The starting design is an antibody Fv directed at a stress-response A/B barrel domain-containing protein from Gammaproteobacteria.

Target: MFKRIVLLKSPDAAAVSTLLQELHAFPGQVPGLVAVEVIADSGERSLGFDQGFILTFTDESVLPGWREHPLHAGFRPRLRALCQMLIFDYPHPAPAHQKEDHYAYV

Starting design: VH: EVKLVESGGGLVQPGGSLSLSCAASGFDFKDSEMTWVRQPPGKALEWLALIDDYGGKDTTEYSASVKGRFTISRDNSQSILYLQMNALRAEDSATYYCTRESPFMTGKKYWGQGTTLTVSS VL: DIQMTQSPASLSVSVGETVTITCRATKNIYEVLAWYQQKQGRSPQLLVYAAKRLADGVPSRFSGSGSGTQFSLRINSLQSEDFGNYYCQHELDYPWTFGGGTKLEIK

Backbone model:
């Protein structure tokens, strides 16, 4: 598995919440995207990054197809217009049994 | 302080070539999306090209008006954006701006002061 | 390509009046639209992003509205410094096309 965590900071938390709900329809329509988790900070140490989501992919090789997919292409510019983003990618589970190196591209 | 300074404009004959530069400072250059936009004298703004980083490799997009003739590129170590312009035409005469977009800063768009290209015989 | 039709092309009004500039997209661009002000001899400056959000330092007499294919920029109580050109631009799909512009002249 390969995971992407996206943390979001926005002056319009309500608009972001509405937009993030669209992600729930993406698994089953986007090849290799197996899960979406929409998250919200319950603490006080997020530096204003109070919302986000976690994407779970079958493996890192699906990322080019995700980038080009119409659902992502329609979603990303709308999110970008509303938010500052932090993006953190990692292989999951830990790569102890994997034959190839997994690391985030920047 | 974000700074963008375009240079390299001038007078060129039709069919000629010219390279524009945009010197950048005050932000993480390699993580920014950057564009070129032009404006012919007294006319509307025209988006020309974009460069963005994906997985440590630059990706590019072009308007149909310049695709195949213009090439956007950058040197991340020097924080310089380039626009190579070939097969220049009279309609390419304009002020050229570099711009900076950032997925990490919403509501911020930065423009250089522009550099002027004149294509005439 | 997504085309942006901006109107009016020019407008001549007095200080203190209210004006509205419109922009129409050929496809649904949601709220992925920006408005720029450009004074003569200067670079464009961002006024509005995400269709309705004011950029930092922009006076509250400016407001943006709309979604989908129809958008407006409203300027209440025009000031003499509001003279110049106004452009909309979408950033949904490439190319990121601009509207044709609106020249705002103050009497």
């Amino acid at each position: 598995m390969f995971k992407r965590i996206v943390l979001l900071k926005s002056p319009d938390a309500a608009a972001v919440s509405t937009l993030l709900q669209e992600l729930h329809a993406f698994p089953g329509q986007v090849p290799g995207l197996v899960a979406v988790e929409v998250i919200a900070d319950s603490g006080e140490r997020s530096l204003g990054f109070d919302q986000g989501f976690i994407l779970t992919f079958t493996d890192e090789s699906v990322l080019p197809g995700w980038r080009e997919h119409p659902l992502h292409a329609g979603f990303r510019p709308r999110l970008r217009a509303l938010c500052q983003m932090l993006i953190f990618d990692y292989p999951h589970p830990a790569p102890a049994h994997q034959k190839e190196d997994h690391y985030a591209y920047v | 302080e974000v700074k963008l300074v375009e240079s390299g404009g001038g007078l060129v004959q039709p069919g000629g070539s010219l390279s524009l530069s945009c010197a950048a400072s005050g932000f993480d250059f390699k993580d920014s999306e950057m564009t070129w936009v032009r404006q012919p004298p007294g006319k509307a703004l025209e988006w020309l090209a974009l460069i963005d980083d994906y997985g440590g490799k630059d990706t590019t997009e072009y308007s149909a008006s310049v695709k195949g003739r213009f090439t956007i590129s950058r040197d991340n170590s020097q924080s310089i954006l380039y626009l190579q312009m070939n097969a220049l035409r009279a309609e390419d005469s304009a002020t050229y701006y570099c711009t900076r977009e950032s997925p990490f800063m919403t509501g911020k768009k930065y423009w250089g002061q522009g550099t002027t290209l004149t294509v005439s015989s | 390509d997504i085309q942006m039709t901006q109107s009016p092309a020019s407008l001549s009004v007095s200080v203190g009046e209210t004006v509205t500039i419109t922009c129409r997209a050929t496809k649904n661009i949601y709220e992925v639209l920006a408005w720029y002000q450009q004074k003569q001899g200067r670079s464009p400056q961002l006024l509005v992003y995400a269709a309705k959000r004011l950029a930092d330092g922009v006076p509250s007499r400016f407001s943006g509205s709309g979604s989908g294919t129809q958008f407006s920029l409203r300027i209440n109580s025009l000031q003499s410094e509001d003279f110049g050109n106004y452009y909309c631009q979408h950033e949904l799909d490439y190319p990121w096309t601009f509207g044709g512009g609106t020249k705002l002249e103050i009497k």

Numbering is sequential along each chain. The Fv sits across a helical, arginine-rich surface and an adjoining strand. Heavy-chain E33 and E101 and light-chain E91 form salt bridges with target R80. CDR-H3 hydrogen-bonds to target Q84 and M85, and CDR-H2 meets R67. The light chain covers target P77, R78 and A81 and reaches D12.

All structures and binding effects here come from computation, with nothing measured. Each candidate is compared with the reference, the best design up to that point.

## Heavy-chain T106P

T106, in CDR-H3, only grazes target P11 and R80 through Q84. Assuming the binder acquires T106P, the complex is predicted to be more stable, and this becomes the reference.

The proline rests against target C83 and Q84. Heavy-chain M105 also meets Q84, while F104 gains a backbone hydrogen bond with M85 and moves its ring onto I87. Proline restricts the backbone, so it probably holds the loop in a shape that suits the strand.

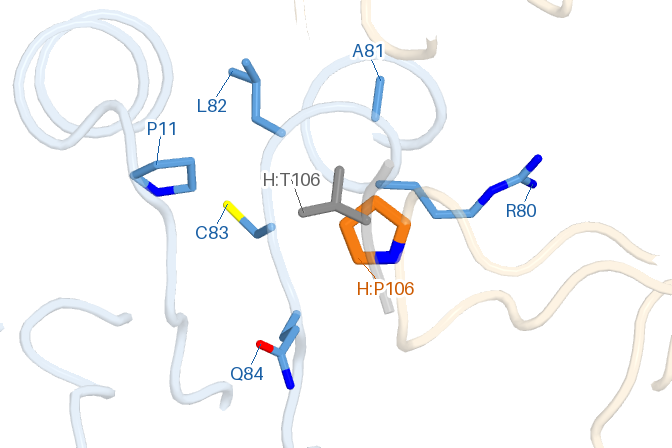
Heavy-chain T106P beside target P11 and R80 through Q84, with the old side chain gray, the new one orange and target residues blue. Dashes in these pictures mark polar contacts in a single prediction; the text goes by what most predictions agree on, which may be fewer bonds.

## Light-chain Y49R/A50S/W96Y

Framework Y49 skims target A81, A50 in CDR-L2 lies against it, and W96 in CDR-L3 contacts R80. On this prediction, the replacements would make binding much weaker.

R49 and S50 hydrogen-bond to the target A81 backbone, but Y96 leaves R80, and salt bridges from light-chain E91 to R80 and K52 to D12 disappear. The new bonds apparently cannot compensate, though no single replacement can be blamed.

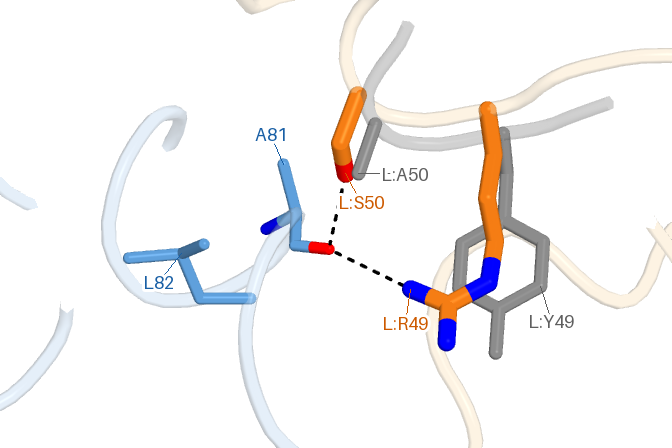
Light-chain A50S and Y49R with target A81 and L82.

## Heavy-chain P103N

P103, in CDR-H3, lightly brushes target R76, R80 and M85. The predicted direction for binding with P103N is level, so the reference stays.

Asparagine hydrogen-bonds to R76, a gain perhaps offset by losing proline's rigidity.

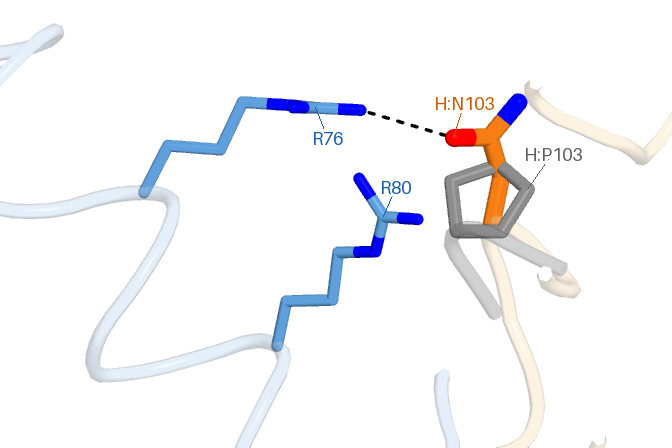
Heavy-chain P103N with target R76 and R80.

## Heavy-chain G107R

G107, in CDR-H3, makes no lasting target contact. In the presence of G107R, modelled binding appears diminished.

Arginine finds no partner either, and both the heavy-chain F104 backbone bond to M85 and the light-chain E91 bridge to R80 are lost. The loop may need glycine's flexibility or small size here.

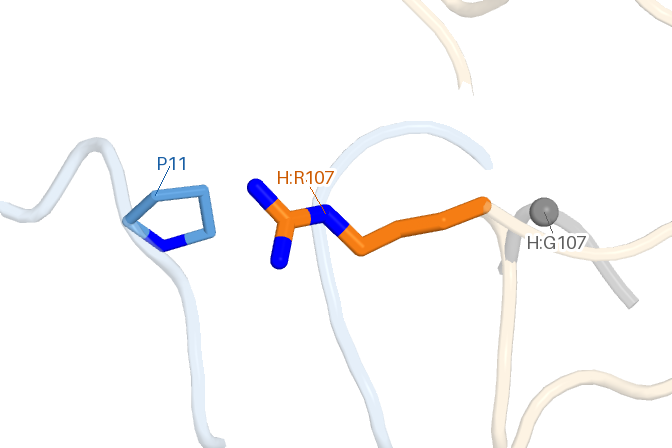
Heavy-chain G107R with target P11.

## Heavy-chain E33Q

E33, in CDR-H1, forms salt bridges with target R76 and R80. With E33Q, the complex is expected to be about as stable as before, and the reference stands.

Glutamine hydrogen-bonds to R80. Heavy-chain E101 and light-chain E91 lose their bridges to R80, but heavy-chain D52 gains one, suggesting that the acidic cluster can rearrange.

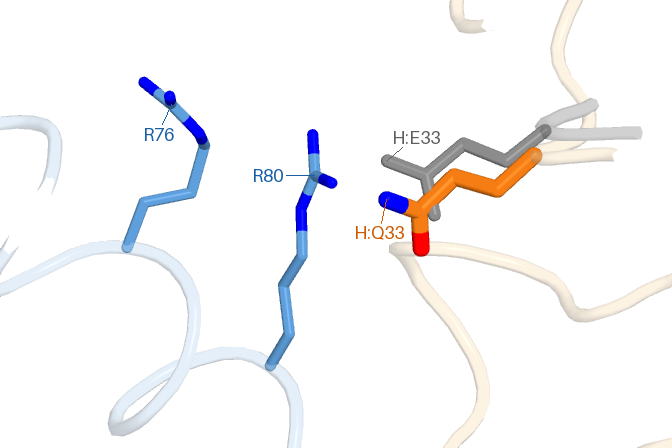
Heavy-chain E33Q with target R76 and R80.

## Heavy-chain P103N/F104L and light-chain V32A

P103 has only glancing contacts, F104 holds target M85 and I87, and V32 in CDR-L1 lies against P77 and R78. Together the replacements are predicted to make binding much weaker.

N103 takes over the M85 backbone bond, L104 turns toward target F49 and L86, and A32 merely grazes A81. Heavy-chain M105 leaves Q84 and P106 leaves C83. Since P103N alone changes little, the other replacements or the combination are the likelier cause.

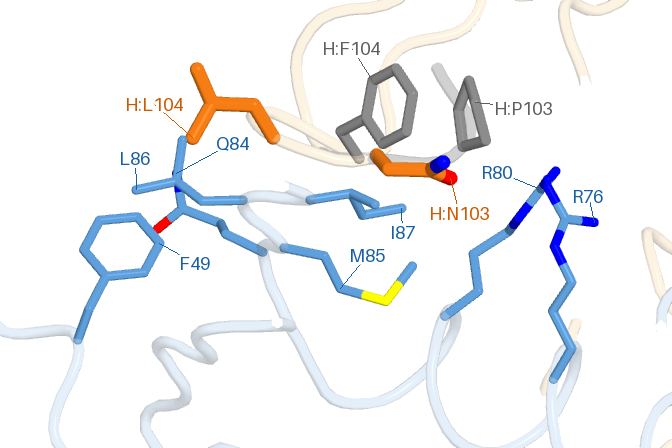
Heavy-chain F104L and P103N with target F49, R76, R80 and Q84 through I87.

## Heavy-chain F104M

F104 bonds backbone to backbone with target M85 and sets its ring against I87. With F104M, predicted binding moves downward.

Methionine touches M85 but keeps neither interaction, and heavy-chain M105 leaves Q84. Hydrophobicity alone seems insufficient to preserve the loop's fit.

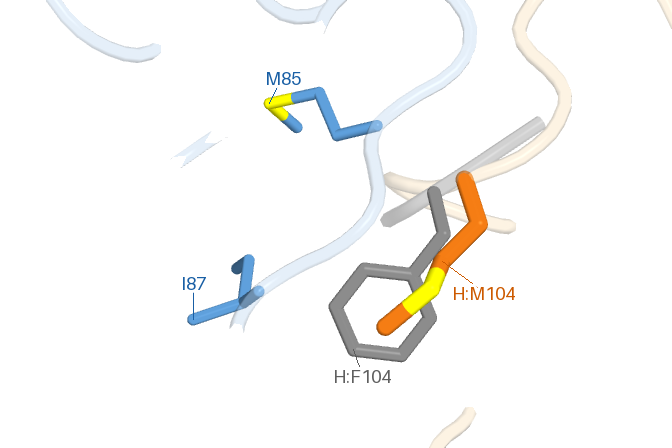
Heavy-chain F104M with target M85 and I87.

## Heavy-chain F104S

Here the ring that meets target I87 gives way to a small polar group. With F104S, computed binding appears diminished.

The backbone now bonds to target Q84 instead of M85, and the I87 contact is gone, probably because serine offers too little nonpolar surface.

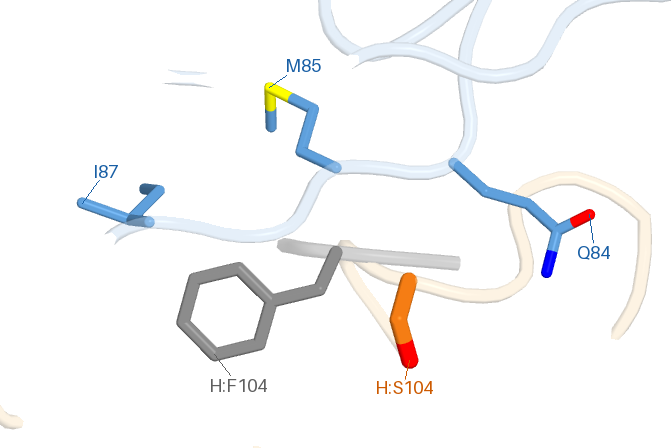
Heavy-chain F104S with target Q84, M85 and I87.

## Heavy-chain G55S

G55, in CDR-H2, just brushes target R67. Assuming the binder acquires G55S, predicted stability is about the same, and the reference stays.

Serine has no persistent target contact, consistent with a peripheral position.

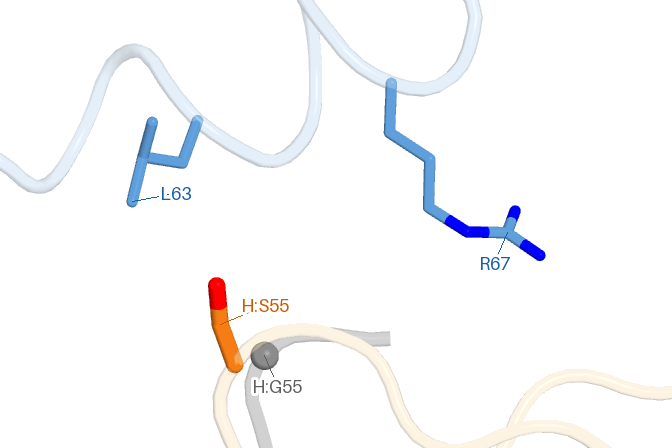
Heavy-chain G55S with target L63 and R67.

## Light-chain E91R

E91, in CDR-L3, forms a salt bridge with target R80. On this prediction, E91R would make binding weaker.

The replacement puts a positive charge beside R80. Repulsion probably outweighs a new hydrogen bond between heavy-chain T59 and target R67.

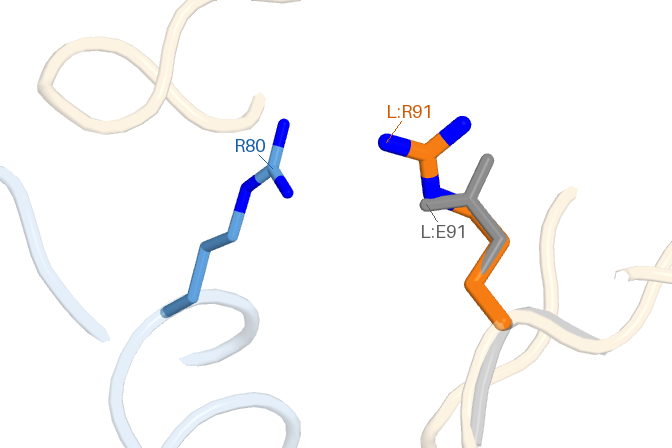
Light-chain E91R with target R80.

## Heavy-chain Y54E/F104G and light-chain R53K

Y54 in CDR-H2 leans on and hydrogen-bonds to target R67, F104 holds the strand, and R53 in CDR-L2 touches P11 and pairs with D12. Predicted binding shows no clear movement, so the reference stands.

The pose shifts. E54 forms a salt bridge with R67, K53 keeps the D12 pairing, and G104 bonds to the R80 backbone, while heavy-chain P106 leaves C83 and Q84. This different arrangement may explain why losing the ring is tolerated here.

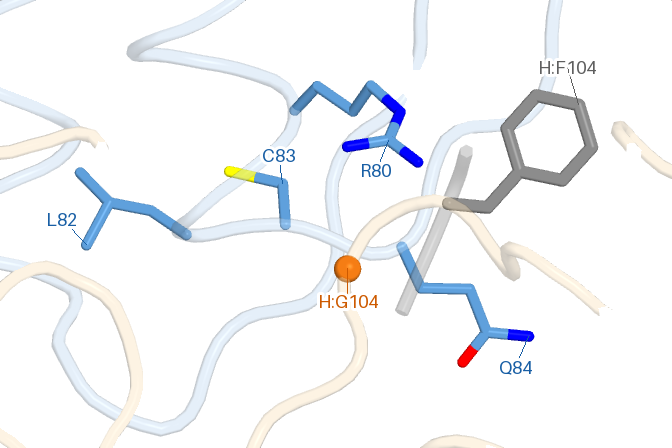
Heavy-chain F104G with target R80 and L82 through Q84, the old binder laid onto the new pose.

## Light-chain Y30E

Y30, in CDR-L1, lies against target R78. In the presence of Y30E, modelled binding appears greatly diminished.

Glutamate stays in contact with R78 and adds a salt bridge, yet the heavy-chain F104 bond to M85 and the light-chain K52 bridge to D12 vanish. A broad aromatic face may seat the binder against this arginine better than an opposite charge does.

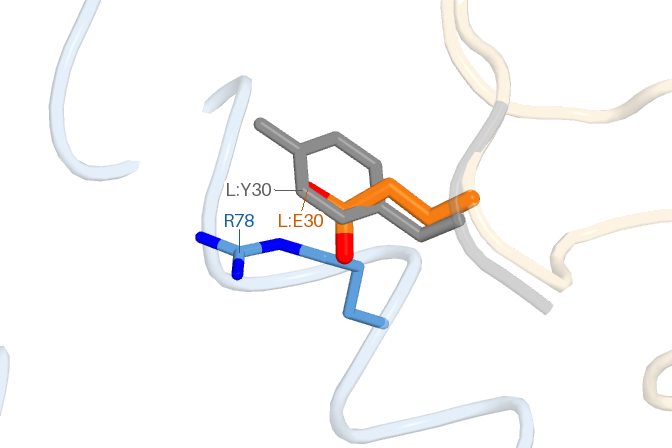
Light-chain Y30E with target R78.

## Heavy-chain Y54D/P106E and light-chain E31D

Y54 engages target R67, P106 rests on C83 and Q84, and E31 in CDR-L1 skims L82. With these replacements, the complex is expected to be far less stable.

D54 pairs with R67 and D31 still skims L82. E106 keeps only Q84, and heavy-chain F104 loses its M85 bond and I87 contact. Removing the proline plausibly undoes its earlier benefit, although that replacement is not isolated.

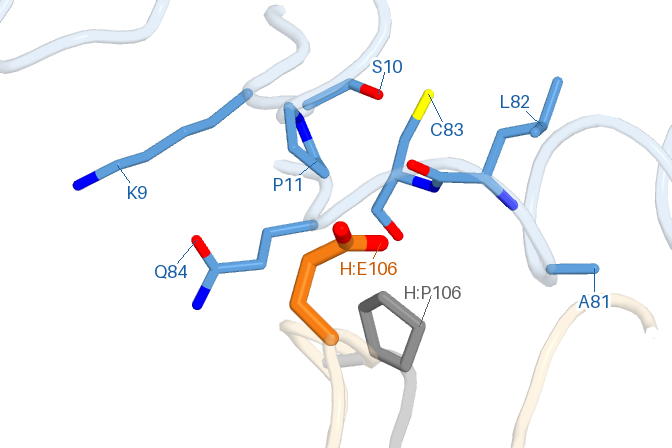
Heavy-chain P106E with target K9 through P11 and A81 through Q84.

## Heavy-chain D52E/Y54R and light-chain R53Q

D52 in CDR-H2 pairs with target R76, Y54 engages R67, and R53 meets P11 and D12. On this prediction, the replacements would make binding stronger, and the candidate becomes the reference.

E52 keeps the R76 bridge, R54 only grazes R67, and Q53 retains P11. Light-chain salt bridges to D12 are lost. Glutamate's longer reach might help, but the contacts do not explain the gain, and credit belongs to the set.

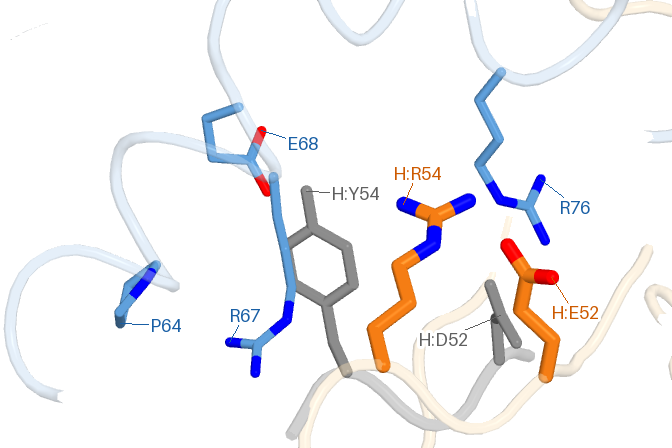
Heavy-chain Y54R and D52E with target P64, R67, E68 and R76.

## Heavy-chain D58E and light-chain E31L/W96Y

D58 in CDR-H2 and E31 have no lasting target contact, while W96 now only brushes R80. The predicted direction for binding is flat, leaving the reference unchanged.

L31 meets target L82, and heavy-chain K57 pairs with target E68, while E58 and Y96 add nothing. Losing the heavy-chain E33 bridge to R76 and the light-chain E91 bridge to R80 may cancel these gains.

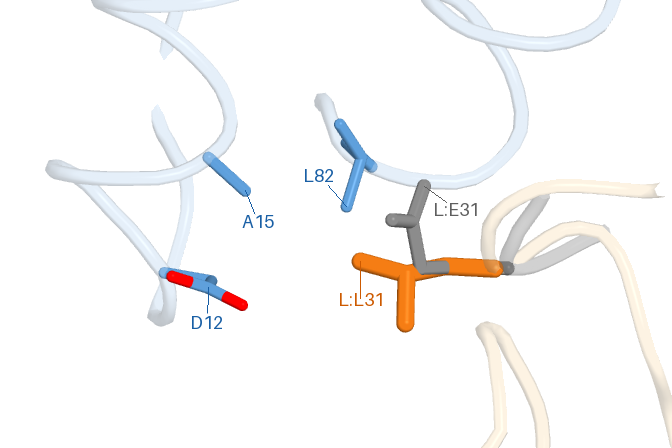
Light-chain E31L with target D12, A15 and L82.

## Heavy-chain R54L/P103N/F104Y

R54 grazes target R67, P103 brushes R76, R80 and M85, and F104 holds M85 and I87. With these replacements, computed binding appears diminished.

L54 and N103 remain marginal. Y104 keeps the backbone bond but lies against M85 instead of I87. That move may be the cost, though the replacements' effects cannot be separated.

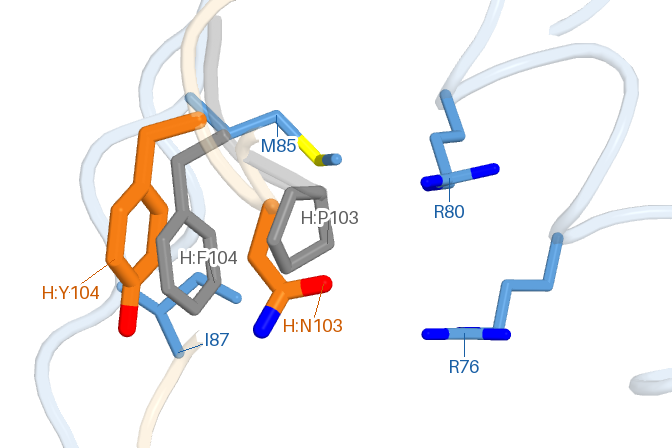
Heavy-chain F104Y and P103N with target R76, R80, M85 and I87.

## What the predictions favor

The best design carries heavy-chain D52E/Y54R/T106P and light-chain R53Q. It is predicted to bind far better than the start, with a confidently modelled interface.

Final design: VH: EVKLVESGGGLVQPGGSLSLSCAASGFDFKDSEMTWVRQPPGKALEWLALIEDRGGKDTTEYSASVKGRFTISRDNSQSILYLQMNALRAEDSATYYCTRESPFMPGKKYWGQGTTLTVSS VL: DIQMTQSPASLSVSVGETVTITCRATKNIYEVLAWYQQKQGRSPQLLVYAAKQLADGVPSRFSGSGSGTQFSLRINSLQSEDFGNYYCQHELDYPWTFGGGTKLEIK

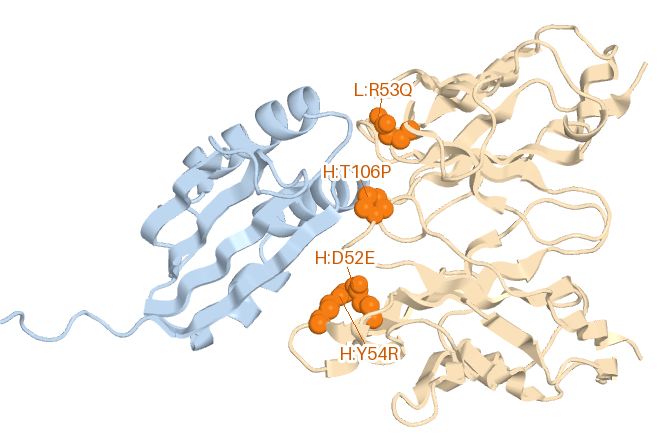
The final complex, with the target pale blue, the binder pale orange and side chains that differ from the start as orange spheres.

The predictions favor acidic side chains around target R76 and R80, supplied by heavy-chain E33, E52 and E101 and light-chain E91. Individual bridges can be traded, but a positive charge at light-chain 91 is disfavored. Target R78 appears to prefer an aromatic partner at light-chain 30, with nonpolar V32 alongside. Hydrogen bonds to target R67 and salt bridges to D12 seem dispensable.

At the target's strand, the predictions favor a well-shaped CDR-H3: phenylalanine at heavy-chain 104 for M85 and I87, methionine at 105 against Q84, proline at 106 over A81, C83 and Q84, and glycine kept at 107. They argue against adding salt bridges or hydrogen bonds at the expense of this fit.